Student: The target is UPF0102 protein PvtlMGM1_1493, from Bacteroidales.

Target sequence: MAEHNDFGQWGERVAADFLEQKGYGIMRRNWRFGHRDIDIIAVDRDTLVIAEVKTRAGNTLTEPETAVDSRKMRSLAMAANAFVKKHGIDAPIRFDIIAVTGASGGEYSINHIKDAFTPLPY

Starting nanobody: EVQLVESGGGLVQPGGSLRLSCAASGFTFRIYIMYWVRQAPGKGLEWVSEINANGSSTKYPQSVRGRFTISRDNAKNTLYLQMNSLRPEDTAVYYCAKGLGEPSGELTEDYFDVRGQGTLVTVSS

All structures and binding outcomes here come from computation, not experiment.

After binder mutations R30→N, Y32→M and P103→D, does the nanobody bind more or less avidly?

Tutor: Less avidly, the prediction says, so the start remains the working design. Binder position 30 loses its hydrogen bond to the target's D90 backbone, and position 32 keeps target M27 but loses V43. Position 103 stays peripheral. Either loss could outweigh a new hydrogen bond from binder N54 to target G88.

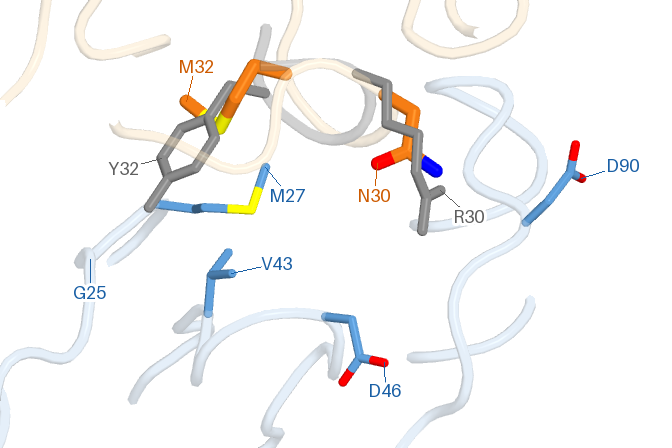
Y32→M and R30→N near target M27, V43 and D90, with old side chains gray, new ones orange and target residues blue. Each close-up shows one of several predicted models, with close polar atoms joined by dashes; some don't hold up in repeat predictions, and the text doesn't count them.

Student: Say whether I33→T, G101→D and Y111→D raise binding.

Tutor: They don't; predicted binding is about flat, and none is kept. The pose shifts, binder position 33 loosens against target H87, and N54 gains a hydrogen bond to target G88. Neither aspartate finds a firm partner.

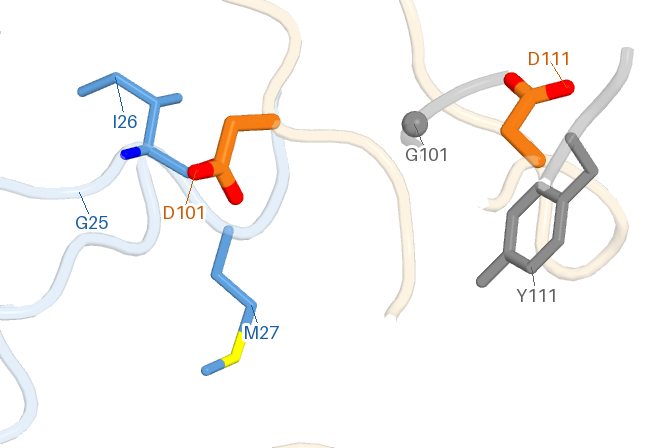
G101→D and Y111→D with target I26 and M27, the old binder laid onto the new pose.

Student: Give me a call on I31→F, Y32→F and N52→D: keep, cut, or indifferent?

Tutor: Cut; predicted binding worsens sharply. The original residues rest against target M27, V43, D46, H87 and I89. The variant cannot be placed reliably, so its contacts cannot identify a culprit.

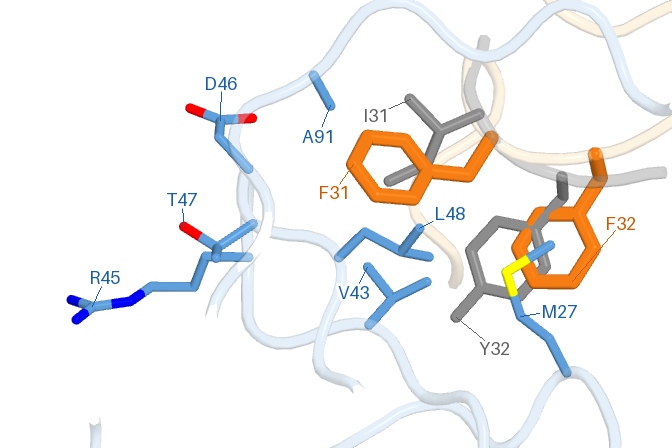
I31→F and Y32→F near target M27, V43 and D46.

Student: How does binding shift, if at all, with N54→Q, L100→M and P103→H?

Tutor: It shifts downward in the model, and the pose becomes uncertain, so these are dropped. Binder N54 pairs backbones with target G88, while L100 and P103 only graze the surface. The longer glutamine is therefore a suspect, though not tested alone.

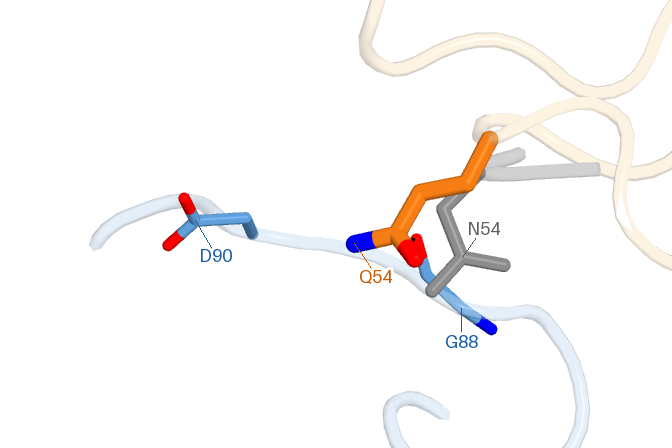
N54→Q beside target G88 and D90.

Student: After I33→T and N52→S, is binding more or less avid?

Tutor: More avid, by prediction, and both enter the working design. Both old side chains lean on target H87. Now T33 hydrogen-bonds to it, while the smaller S52 sits back. In the shifted pose, binder R30 gains a salt bridge to target D46, I31 reaches target A91, and N54 gains a hydrogen bond to target G88. A hydroxyl partner and extra room may suit the histidine.

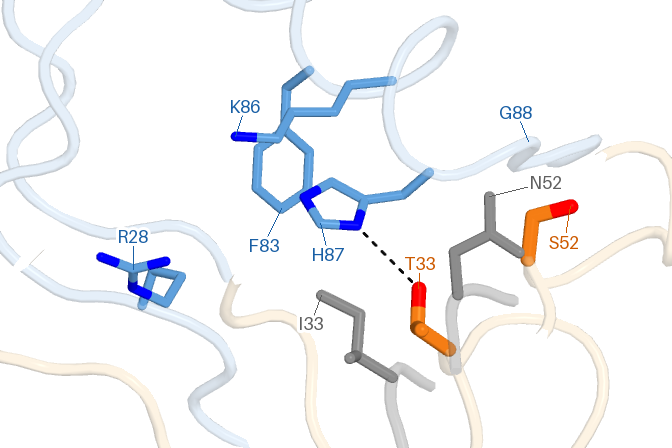
I33→T and N52→S around target K86, H87 and G88.

Student: Say whether A53→D, N54→Y and L100→M raise binding.

Tutor: They don't; they greatly lower predicted binding and are discarded. No dependable pose emerges. Binder A53 and N54 normally bond to the backbones of target H87 and G88, a close approach that may tolerate neither charge nor bulk. Binder L100 makes only glancing contact.

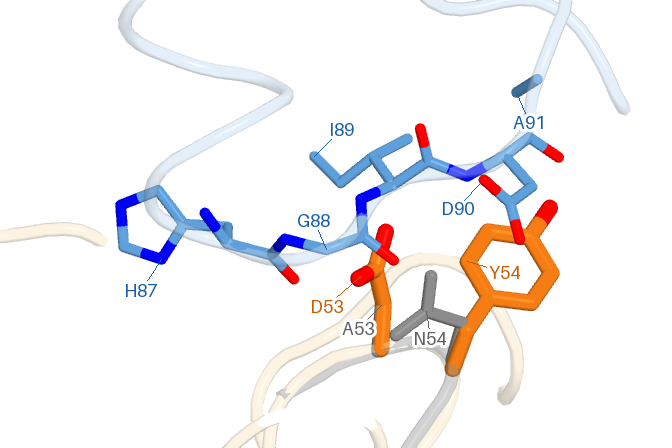
N54→Y and A53→D near target H87, G88 and D90, the variant laid onto the earlier pose.

Student: Your call on T28→K: keep, cut, or indifferent?

Tutor: Cut; modelled binding worsens. Lysine trades threonine's hydrogen bond to the target's R45 backbone for a salt bridge with target D46, and binder I31 loses target A91. The new charge pair apparently doesn't repay those losses.

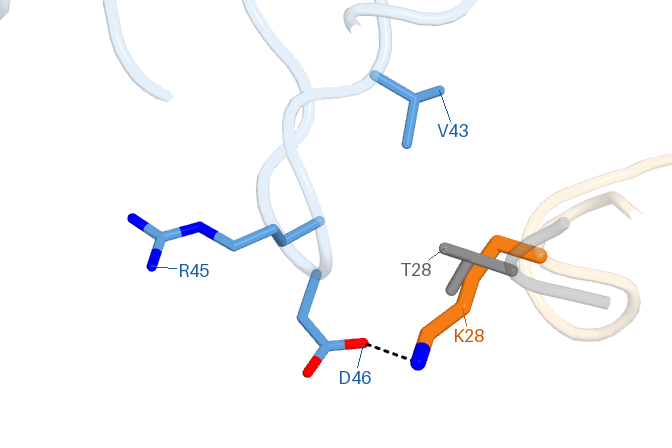
T28→K beside target V43, R45 and D46.

Student: Can you tell me how binding shifts with N54→L?

Tutor: Far downward, in the prediction, so N54 stays. The asparagine nestles against target G88 and D90 and hydrogen-bonds to both. Leucine is similar in size but gives no trustworthy pose, suggesting that the polar amide matters.

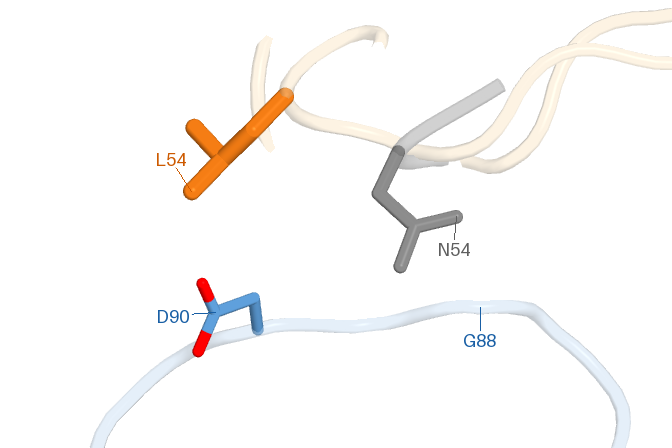
N54→L beside target G88 and D90.

Student: After A53→S, L100→K and E102→D, does it bind more or less avidly?

Tutor: Much less avidly, the model suggests, so none carries forward. Binder A53 sits against target I89, where a hydroxyl may be unwelcome. L100 brushes target R28, which could repel lysine, and E102 brushes target K86. With the variant's placement unresolved, these explanations are guesses.

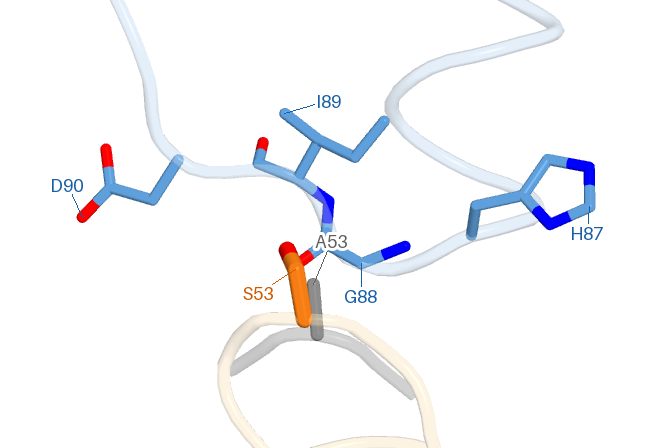
A53→S near target H87, G88 and I89.

Student: Say whether S52→D raises binding.

Tutor: It doesn't; it lowers predicted binding, and S52 stays. Aspartate presses against target H87 and G88, which serine only skims, and binder G101 gains a backbone hydrogen bond with target M27. Added contacts don't explain a decline, but partly burying a charge may be costly.

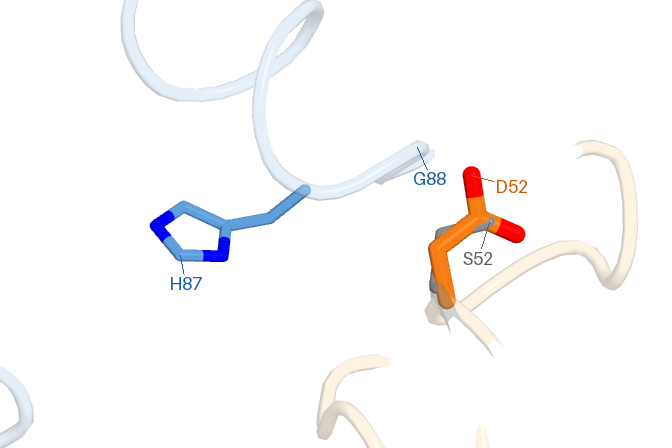
S52→D beside target H87 and G88.

Student: Keep, cut, or indifferent on R30→Y, L100→V and E109→W?

Tutor: Indifferent; computed binding is about flat, and the working design stands. Tyrosine gives up R30's salt bridge to target D46 and hydrogen bond to target D90. Binder V100 gains a backbone hydrogen bond to target R28, perhaps compensating, while position 109 stays unengaged.

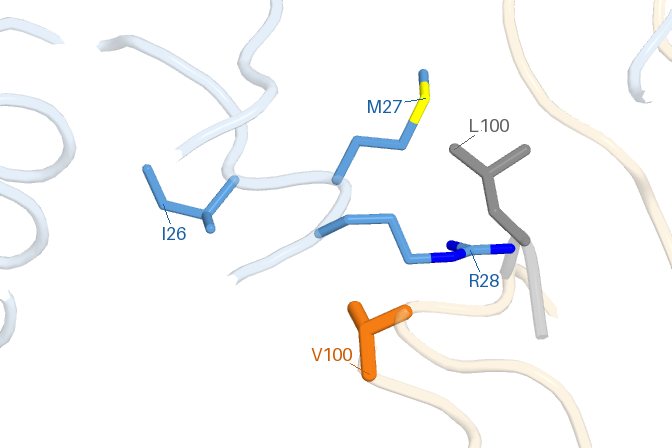
L100→V near target I26, M27 and R28, the old binder laid onto the new pose.

Student: How does binding shift, if at all, with Y32→P?

Tutor: Steeply downward, by prediction, so Y32 stays. Tyrosine lies against target M27 and V43, whereas proline hardly reaches M27. The pose moves, and binder N54 loses hydrogen bonds to target G88 and D90. Proline's rigid backbone may reshape the loop and spread the disturbance.

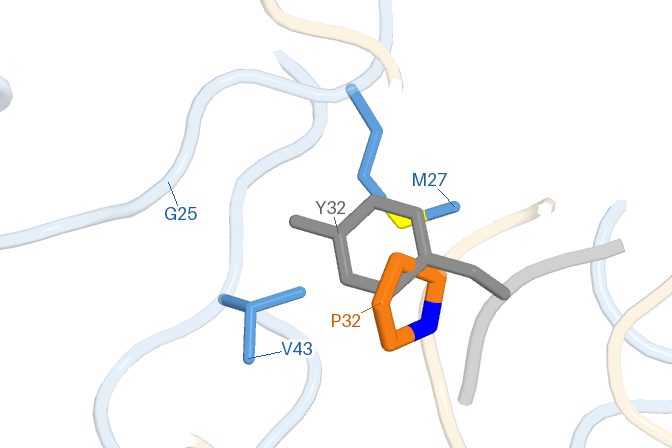
Y32→P near target M27 and V43.

Student: After I31→Y, Y32→F and A53→F, is binding more or less avid?

Tutor: Far less avid in the model, so all are dropped. Binder I31 and Y32 cover a largely hydrophobic patch around target M27 and V43, and A53 fits closely by target H87 and I89. New rings at 31 or 53 could crowd the interface, but there is no reliable pose to confirm it.

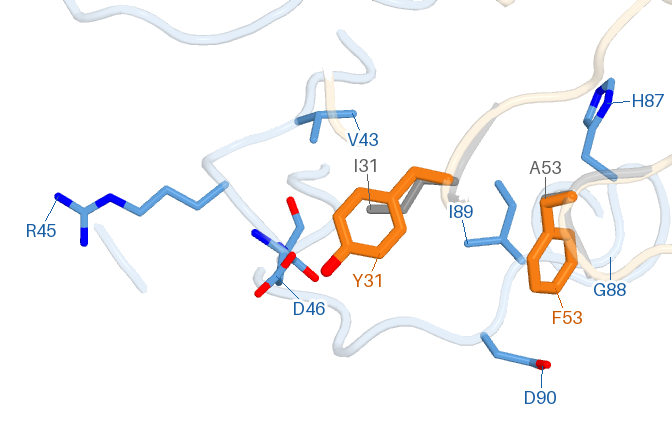
I31→Y and A53→F near target V43, D46, H87 and I89, the variant laid onto the earlier pose.

Student: Say whether T28→K, I31→F and G99→A raise binding.

Tutor: They do, by prediction, and all join the working design. Binder F31 keeps isoleucine's partners and adds target L48. K28 lies against target V43 and R45 in place of threonine's hydrogen bond, A99 grazes target R28, and binder Y32 releases V43. Fuller hydrophobic packing is a plausible reason, but no mutation is isolated. Context seems important, since T28→K hurts alone and I31→F appears in an earlier losing combination.

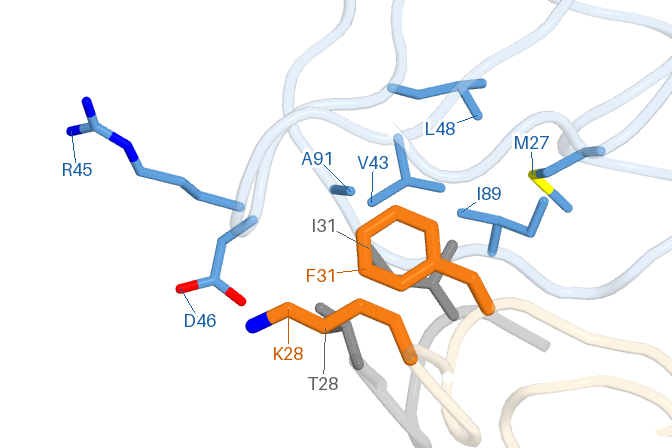
I31→F and T28→K among target V43, R45, L48 and I89.

Student: Give me a call on G101→E: keep, cut, or indifferent?

Tutor: Keep; predicted binding improves, and E101 joins the working design. Glycine's backbone hydrogen bond to target R28 gives way to a light touch, so the contacts don't explain the gain. Attraction between glutamate and that arginine is one possibility.

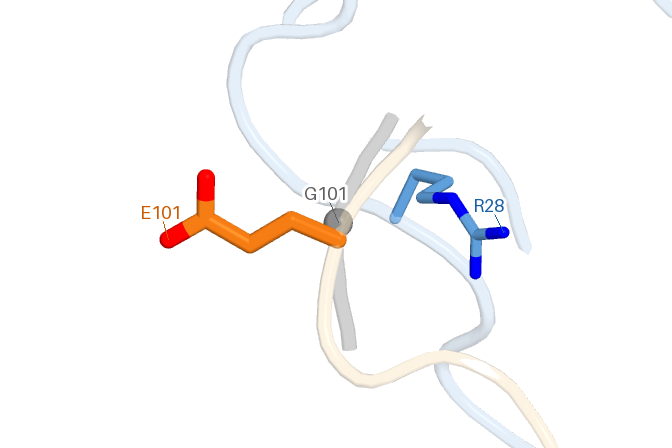
G101→E beside target R28.

Student: How does binding shift with R30→H, F31→S and E102→S?

Tutor: Far downward in the prediction, with no settled pose, so these are rejected. In the working design, binder E102 now forms salt bridges with target R28 and K86 and hydrogen bonds with target W31 and H87. The trial removes that carboxylate along with binder F31's ring and R30's arginine, and any of these could matter.

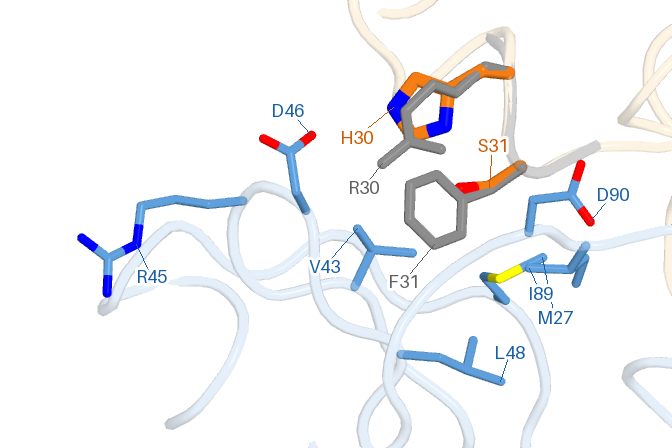
F31→S and R30→H near target D46, L48 and D90, the variant laid onto the earlier pose.

Student: After F31→W and E101→Q, does it bind more or less avidly?

Tutor: Much less avidly, the model says, and neither is kept. Tryptophan may overfill the site F31 occupies by target V43, L48 and I89, while glutamine removes a charge near target R28. The pose is too uncertain to tell these apart.

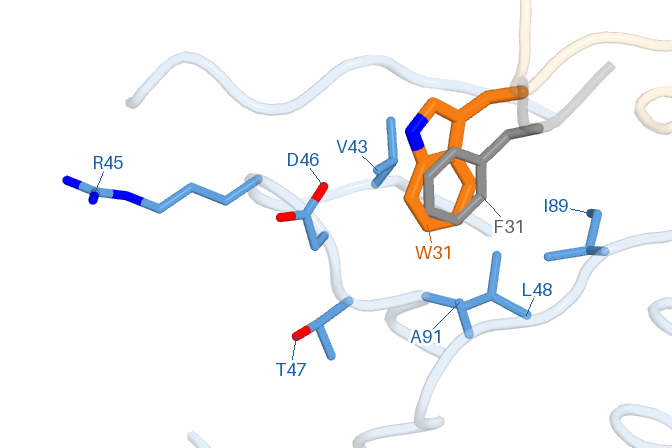
F31→W among target V43, L48, I89 and A91.

Student: Say whether K28→L and S52→N raise binding.

Tutor: They don't; predicted binding falls greatly, and the working design holds. Leucine retains target V43 but loses R45, asparagine presses on target H87 again, and binder E102 loses its hydrogen bond to target W31. Crowding near the histidine may contribute.

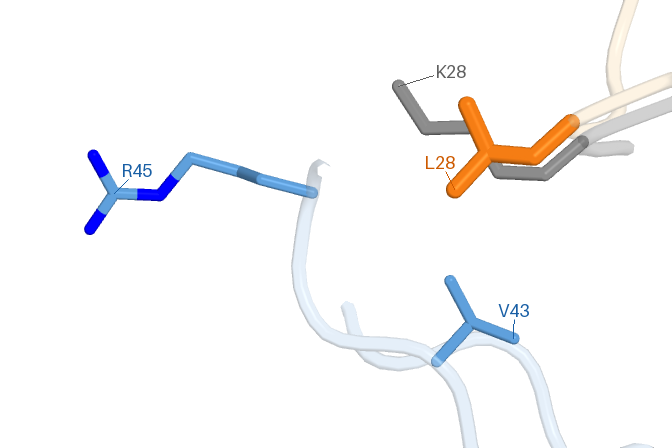
K28→L beside target V43 and R45.

Student: Which design is best overall?

Tutor: The one carrying T28→K, I31→F, I33→T, N52→S, G99→A and G101→E. It is predicted to bind far better than the start, with a confidently modelled interface.

Final sequence: EVQLVESGGGLVQPGGSLRLSCAASGFKFRFYTMYWVRQAPGKGLEWVSEISANGSSTKYPQSVRGRFTISRDNAKNTLYLQMNSLRPEDTAVYYCAKALEEPSGELTEDYFDVRGQGTLVTVSS

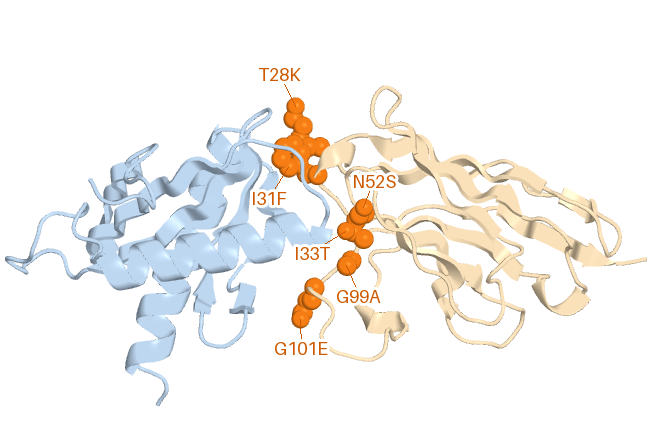
The final complex, with the target pale blue, the binder pale orange and side chains that differ from the start as orange spheres.

Student: What does this target want from a binder?

Tutor: In the binder's CDR1 loop, the predictions favor a hydrophobic residue at 31, here phenylalanine, against target M27, V43, L48, I89 and A91. Around it, Y32 covers target M27, T33 offers a hydroxyl to target H87, and R30 pairs with target D46, although one combination replaces it without clear cost. Lysine at 28 is favored only alongside other mutations.

In CDR2, they favor small residues at 52 and 53 and asparagine at 54, letting the binder's backbone meet that of target H87 and G88. In CDR3, they favor glutamates at 101 and 102, both near target R28, with 102 also reaching target K86.

They disfavor proline at binder position 32, aspartate at 52 and leucine at 54, each tested alone. Combined mutations also argue, less directly, against serine, tyrosine or tryptophan at 31, anything larger than alanine at 53, and replacing the glutamate at 102.